# Mutations in a minibinder against an ASCH domain protein

A phenylalanine in a loop, closely followed by a proline, is the most distinctive residue of this site on an ASCH domain protein from Bacillota. Nearby lie strands bearing tyrosines, leucines and a glutamate, and another loop with an asparagine and a glutamate. The binder is an 86-residue minibinder. All structures here are computed, and every verdict on binding comes from scoring their interfaces, not from measurement.

Target sequence: MEDLKSWLEQAGEPVEETCFVPGEAPQFPYIVFLDTVERVGGDTKNMAKQHSVAVERYSDGPEDNLQLEALFDKQAIKYTKDRQWLSNEECFLTIYNFEIFEREVL

Starting binder sequence: NDDDYEERYLIEFRNEDDGSITRALADKPRDGADGLWLFTVPRRGIGHVYPVRADDVNDIIDMTTANRIPGLDIKNLTFVSSKRLN

Modelled complex:
């Protein structure tokens, strides 16, 4: 998986890392993700990167994006899924959390 | 991106109105004025930026939980965690 944004965009909804810029925000539904990376091991040994990914989908209705979930399923990603109503924003937030590991080449 | 910022923090707050987690960014620009931070608080995934004068990230956290960030209209945020990104 070379680029998380491009991969998630295959779900057919607008995607941005961290957040959209005000004035460029799309209409519902849309997706924002955060990728937190930690390295395991030293620079001089076999190294891997651990990606902790939070994928946040904002929508005005309760329906899921099945294409998005298929992206996770095709990669056999074990994820958690939570949905909540954001009372101040009057929208649904569906959050997927998962980890992926990537081996670094020195 | 990390090259533009001397310090960059991911800060998680709980929105006590609905229990959701807000993941904000506190960024100290490398060439910014003394004490200047850019505090990005997403709403519905839309990143609103608030310039803040602070000594460090803890000041920003304290200002946020005390409802003292000018222009920020989310009032019931409590601190959960912070992590330096660079």
């Amino acid at each position: 998986m070379e680029d998380l944004k491009s991969w998630l965009e295959q779900a057919g909804e607008p995607v941005e890392e961290t957040c959209f810029v005000p004035g460029e925000a799309p209409q519902f539904p849309y997706i924002v993700f955060l990728d937190t990376v930690e390295r395991v091991g030293g620079d001089t040994k076999n190294m891997a990167k651990q990606h902790s990914v939070a994928v946040e989908r904002y929508s005005d209705g309760p329906e899921d994006n099945l294409q998005l979930e298929a992206l996770f399923d095709k990669q056999a990603i074990k994820y958690t899924k939570d949905r909540q109503w954001l009372s101040n924003e009057e929208c649904f937030l569906t959050i997927y959390n998962f980890e992926i590991f990537e081996r670094e080449v020195l | 991106n990390d090259d533009d910022y001397e310090e960059r923090y991911l800060i998680e707050f709980r929105n006590e109105d609905d229990g959701s987690i807000t993941r904000a960014l506190a960024d100290k620009p490398r060439d910014g004025a003394d004490g200047l931070w850019l505090f990005t608080v997403p709403r519905r995934g839309i990143g609103h930026v608030y310039p803040v004068r602070a000594d460090d990230v803890n000041d920003i956290i304290d200002m946020t939980t005390a409802n003292r960030i000018p222009g920020l209209d989310i009032k019931n945020l409590t601190f959960v965690s912070s992590k330096r990104l660079n």

All mutations are in the binder. Each mutant is made from, and compared with, the parent sequence, meaning the best design up to that point.

## Binder strands and loops facing the target

The double mutant L10A, G19L is predicted to bind worse than the starting design. In the parent sequence, L10 on strand 1 rests against target L34, and G19 on strand 2 only grazes target Q84. The mutant cannot be placed reliably on the target. Shortening the leucine may remove useful hydrophobic contact, and replacing the glycine may crowd the interface, but the two effects cannot be separated.

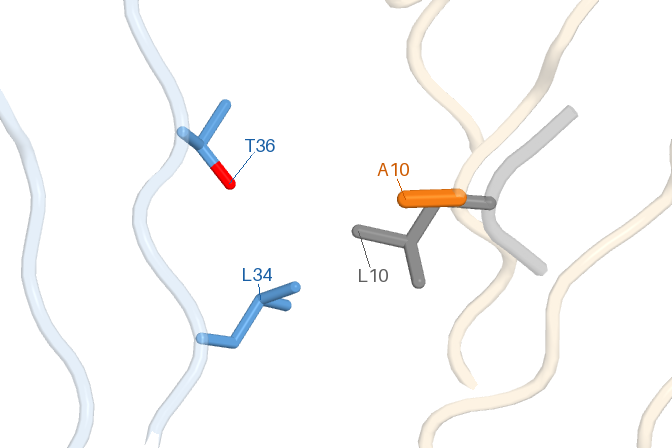
L10A near target L34 and T36, with the old side chain in gray, the new one in orange and target residues in blue. Here and below, any dashes link polar atoms that lie close in one sampled model; some don't hold up in repeat predictions, and the text doesn't count them.

Together, D17E and R43H underperform in silico. The binder's loop residue D17 hydrogen-bonds to target N88, while R43 on strand 3 forms a salt bridge with target E89. The mutant's binding mode is uncertain. Glutamate keeps the charge but changes the reach, and histidine is shorter than arginine and mostly neutral, so either could upset a polar pairing.

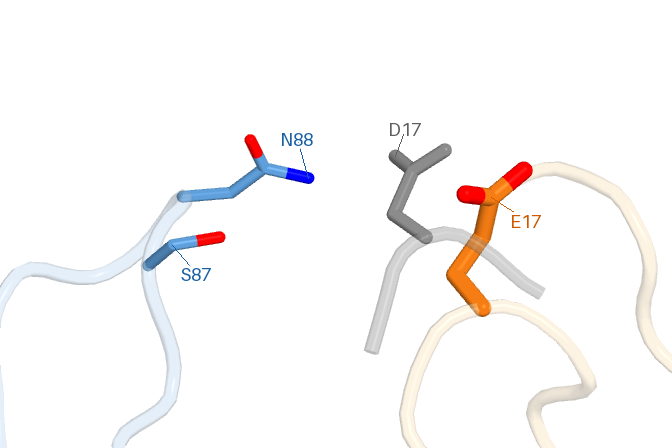
D17E beside target S87 and N88.

R44N is predicted to be harmful. From a binder loop, R44 lies against target F28, Y58, E89 and C91, forms a salt bridge with E89 and makes a backbone hydrogen bond to Y30. With asparagine, no trustworthy complex emerges. A short, neutral amide probably cannot replace the long side chain that spans these residues.

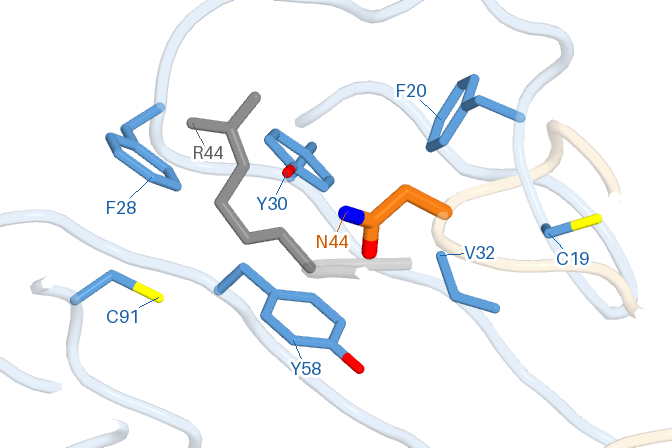
R44N laid onto the earlier design's pose, among target residues including F28, Y30, Y58 and C91.

Combining I46L with G47M on strand 4 is predicted to weaken binding. Binder I46 normally sits against target P22 and A25, and G47 pairs backbone to backbone with target F20. The mutant has no dependable placement. A close backbone approach may leave little room for methionine, although the reshaped side chain at 46 could also contribute.

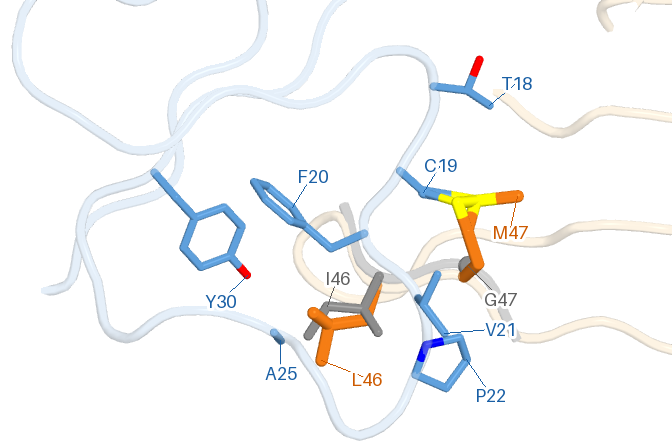
I46L and G47M beside the target stretch from T18 to P22, with A25 and Y30.

## Around the edges of the site

The N15D, P42V mutant outperforms the parent sequence in silico. On strand 1, N15 only brushes target N88, whereas D15 hydrogen-bonds to it, as suits a carboxylate facing an amide donor. On strand 3, P42 has no lasting contact, whereas V42 meets target C19 with a small nonpolar side chain. Binder R23 also gains contact with target L34, while binder D18 loses target L86 and binder I46 and H48 lose target P22. Neither mutation can be credited alone, and both are carried forward.

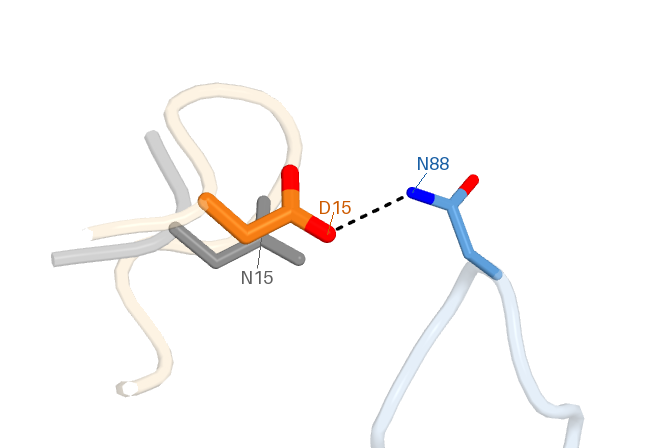
N15D beside target N88.

P51D, on strand 4, is predicted to be helpful and joins the parent sequence. Neither proline nor aspartate touches the target consistently, though binder I46 regains its contact with target P22. Removing the proline may let the strand settle differently, but no direct contact explains the gain.

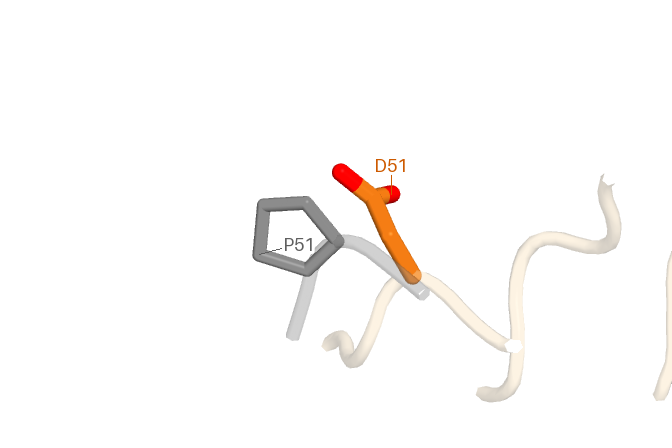
P51D, with no target residue close enough to be drawn.

With V42L, the binder is predicted to bind worse. Both side chains contact target C19. Elsewhere, binder R44 gains a salt bridge with target E89 and binder H48 reaches target P22, but binder R23 and K83 lose their contacts with target L34 and T36, respectively. The longer leucine may shift how the binder sits. V42 is retained.

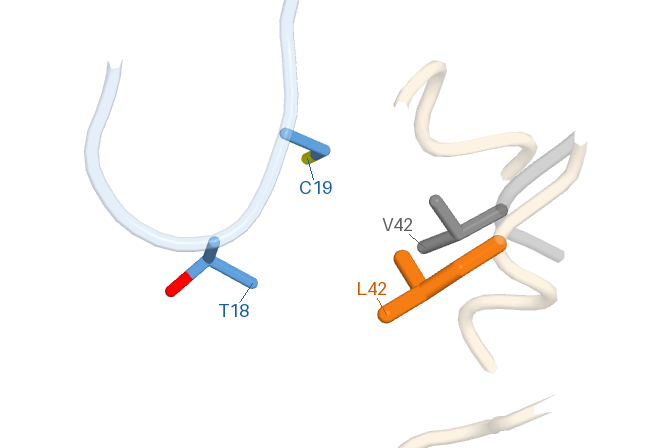
V42L beside target T18 and C19.

## Strand 2 and the loop before it

R23M paired with I46L underperforms by a wide margin in silico. R23, on strand 2, lies against target L34 and forms a salt bridge with target E56, whereas uncharged M23 keeps no stable contact. L46 still touches target A25 but trades P22 for F20 and Y30. Binder V49 picks up target P22, and binder K83 leaves target T36. The lost salt bridge is a plausible cause, though the rearrangement around position 46 may share the blame.

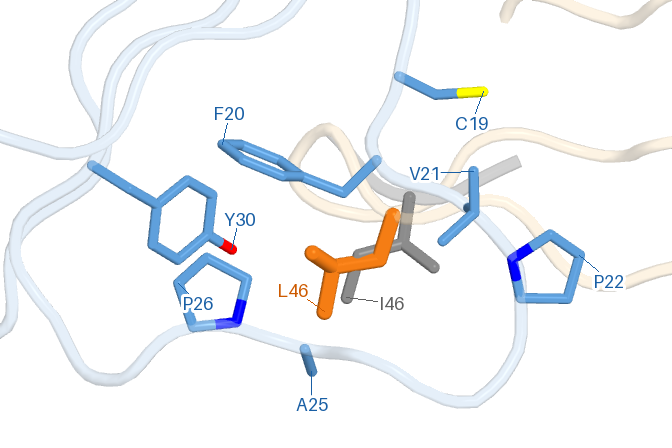
I46L among target residues including F20, P22, A25 and Y30.

On its own, R23Q is predicted to be harmful. Glutamine only skims target L34 and E56, both of which arginine engages. As with methionine, the charge is gone and the side chain is shorter, which suggests that this position needs arginine's combination of reach and positive charge. R23 stays.

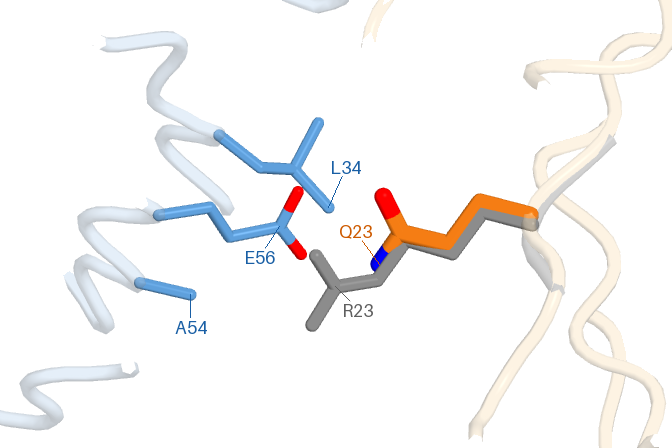
R23Q near target L34, A54 and E56.

L25F is predicted to be harmless, with binding about unchanged, and is not adopted. In the current parent sequence, this strand 2 leucine makes only glancing contact with target T18. Phenylalanine rests against T18 more fully, while binder K83 loses target T36. The added contact brings no apparent net benefit.

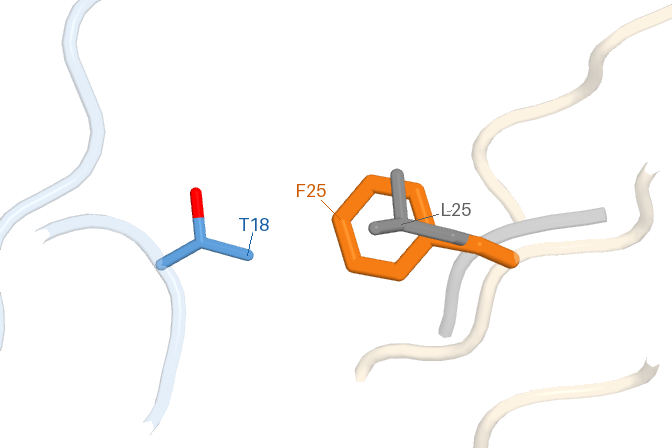
L25F beside target T18.

The loop mutant D18S is predicted to bind worse. In the parent sequence, binder D18 now lies against target L86 and hydrogen-bonds to the backbone of target S87. Serine does neither and just grazes target N88, and the hydrogen bond from binder D17 to N88 also disappears. The aspartate may hold this loop in position for its neighbor.

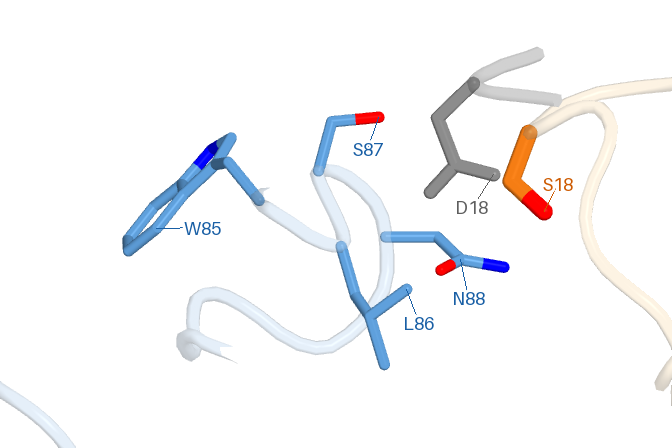
D18S beside target W85, L86, S87 and N88.

## The turn between strands 3 and 4, and other contacts along the site

S20R with G45D is predicted to be very harmful. Binder S20, on strand 2, lightly touches target Q84 and L86. Binder G45, in the turn, uses its backbone to hydrogen-bond with the backbone of target F20 and with target Y58. The mutant's position on the target is unresolved. Aspartate may fit poorly in this tight, aromatic setting, but the bulky arginine at 20 could also interfere.

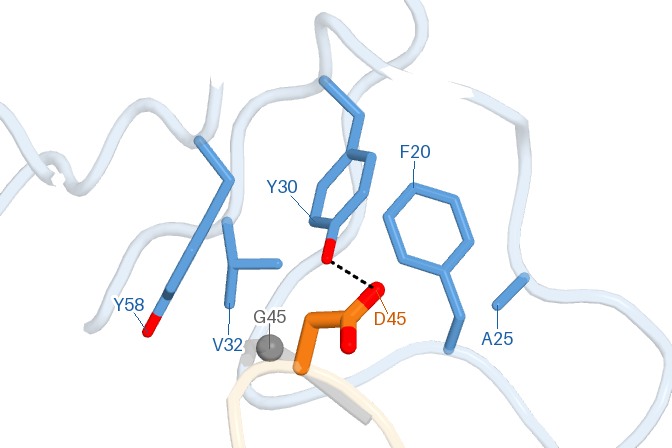
G45D among target F20, A25, Y30, V32 and Y58.

The R43Q, R44L mutant underperforms in silico. Q43 loses the salt bridge with target E89 and has no persistent contact. L44 keeps the backbone hydrogen bond to target Y30 and still touches Y58 and E89, but gives up F28, C91 and a further hydrogen bond to Y30. Binder I46 shifts from target P22 toward F20 and Y30, and binder D17 and D18 lose their hydrogen bonds to the target. Leucine seems to supply only part of what R44 offers, although the cost cannot be divided between the two mutations.

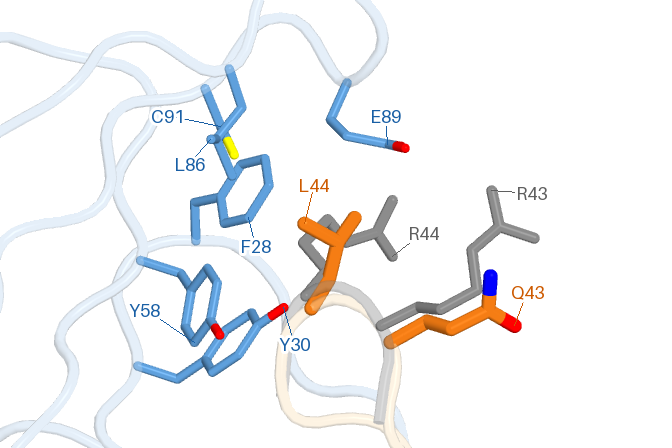
R43Q and R44L near target F28, Y30, Y58, L86, E89 and C91.

For D18T, the prediction is weaker binding. Threonine contacts target N88 in place of aspartate's contact with L86 and hydrogen bond to the S87 backbone. Binder D17 again loses its bond to N88. Serine and threonine thus behave similarly, suggesting that a short hydroxyl side chain cannot stand in for this carboxylate.

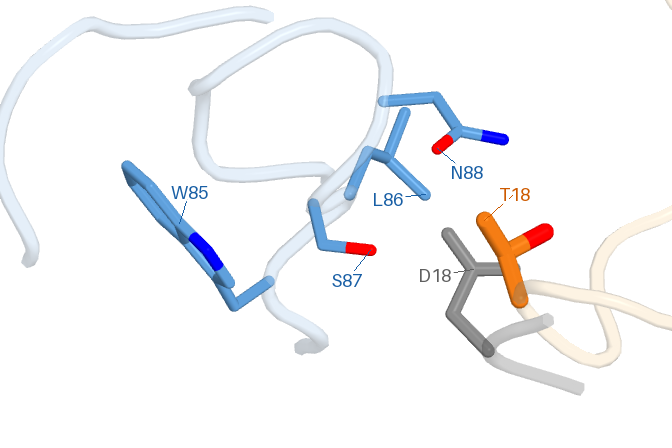
D18T beside target W85, L86, S87 and N88.

G47L is predicted to bind worse than the parent sequence. Leucine preserves glycine's backbone hydrogen bond with target F20 and adds contact with target C19. However, binder D17 loses target N88, I46 loses target P22, and K83 loses target T36. Making room for a side chain here may displace the binder enough to loosen distant contacts.

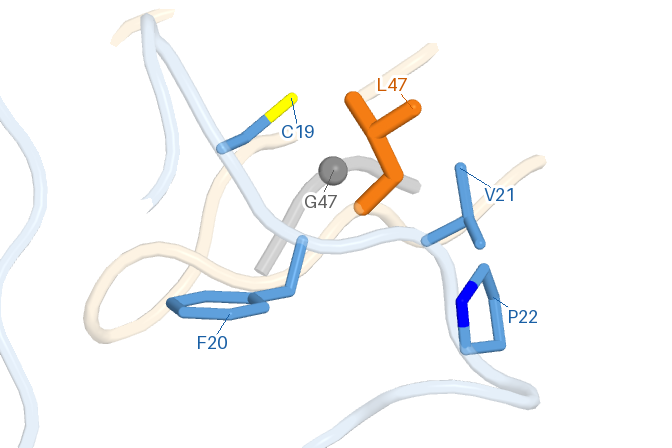
G47L beside target C19, F20, V21 and P22.

I46R underperforms severely in silico. Isoleucine fits against the nonpolar target residues P22 and A25, whereas the arginine mutant yields no reliable complex. A long, charged side chain is probably ill suited to this small hydrophobic patch.

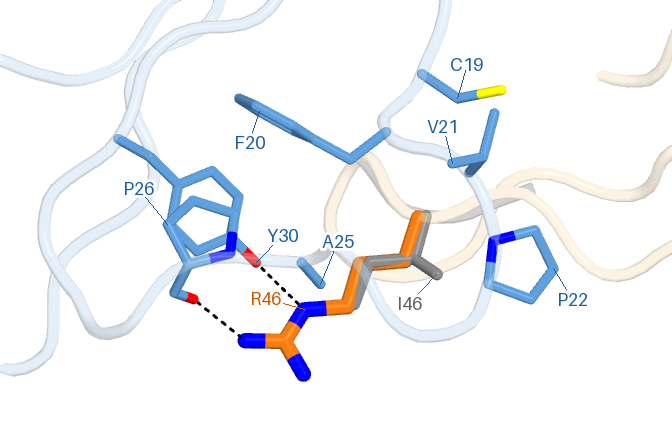
I46R among target residues including F20, P22, A25 and Y30.

The G45I, G47R mutant is predicted to bind far worse. Both glycines normally hydrogen-bond to the backbone of target F20, and G45 also bonds to target Y58. With both replaced, the binder cannot be positioned with any certainty. Large side chains probably obstruct this close approach or strain the turn, though their separate shares are unknown.

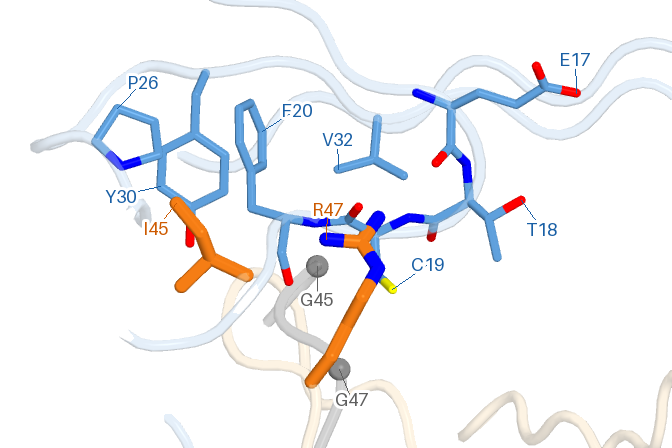
G45I and G47R laid onto the earlier design's pose, near target residues including C19, F20, Y30 and V32.

L25S is predicted to bind far better and becomes the parent sequence. Leucine only grazes target T18, and serine has no regular contact with the target. Binder R23, however, gains a hydrogen bond to the backbone of T18, while binder K83 loses target T36. The small polar side chain may make room for R23 to reach that backbone. This would also fit the lack of benefit from the bulkier phenylalanine.

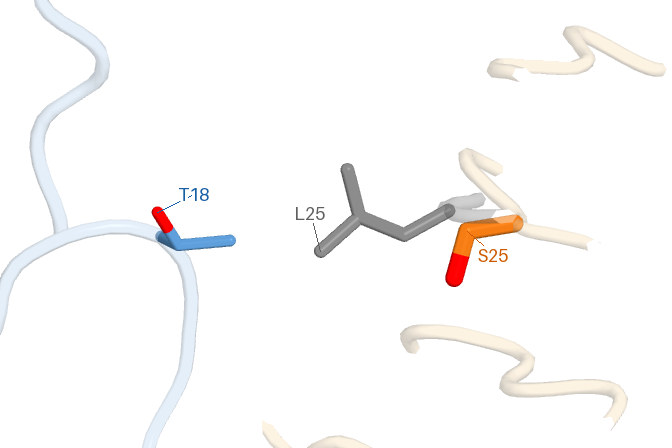
L25S beside target T18.

## The interface as a whole

The best design carries N15D, L25S, P42V and P51D. It far outperforms the starting design in silico, and its interface is predicted with confidence.

Final binder sequence: NDDDYEERYLIEFRDEDDGSITRASADKPRDGADGLWLFTVVRRGIGHVYDVRADDVNDIIDMTTANRIPGLDIKNLTFVSSKRLN

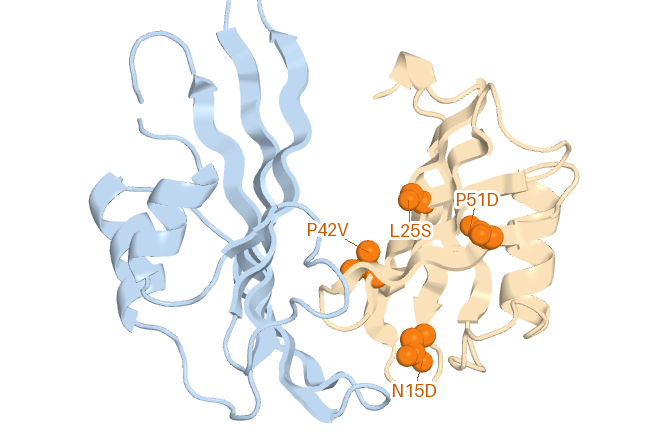
The final complex, with the target in pale blue, the binder in pale orange and side chains that differ from the start as orange spheres.

The predictions favor a binder that approaches the backbone of target F20 closely, using glycines at 45 and 47. Between them, isoleucine at 46 suits target P22 and A25, and nearby, valine at 42 suits target C19 better than leucine does.

Arginines are favored at binder position 23, for target E56, L34 and the T18 backbone, and at 44, for target F28, Y30, E89 and C91. Binder R43 forms a salt bridge with target E89, and aspartates at 15, 17 and 18 engage the target stretch from L86 to N88. Of these, R23, R44 and D18 are supported by single mutants, while the evidence at 15, 17 and 43 comes from paired mutations. Serine at 25 and aspartate at 51 are also favored, apparently indirectly, since neither steadily touches the target.

The changes to avoid, by these predictions, are bulk at the glycines flanking I46, arginine at 46, shorter neutral replacements for R23 or R44, and serine or threonine at 18. Extra hydrophobic contact is not enough in itself: at 25 it brings no predicted gain, and at 47 it accompanies a predicted loss.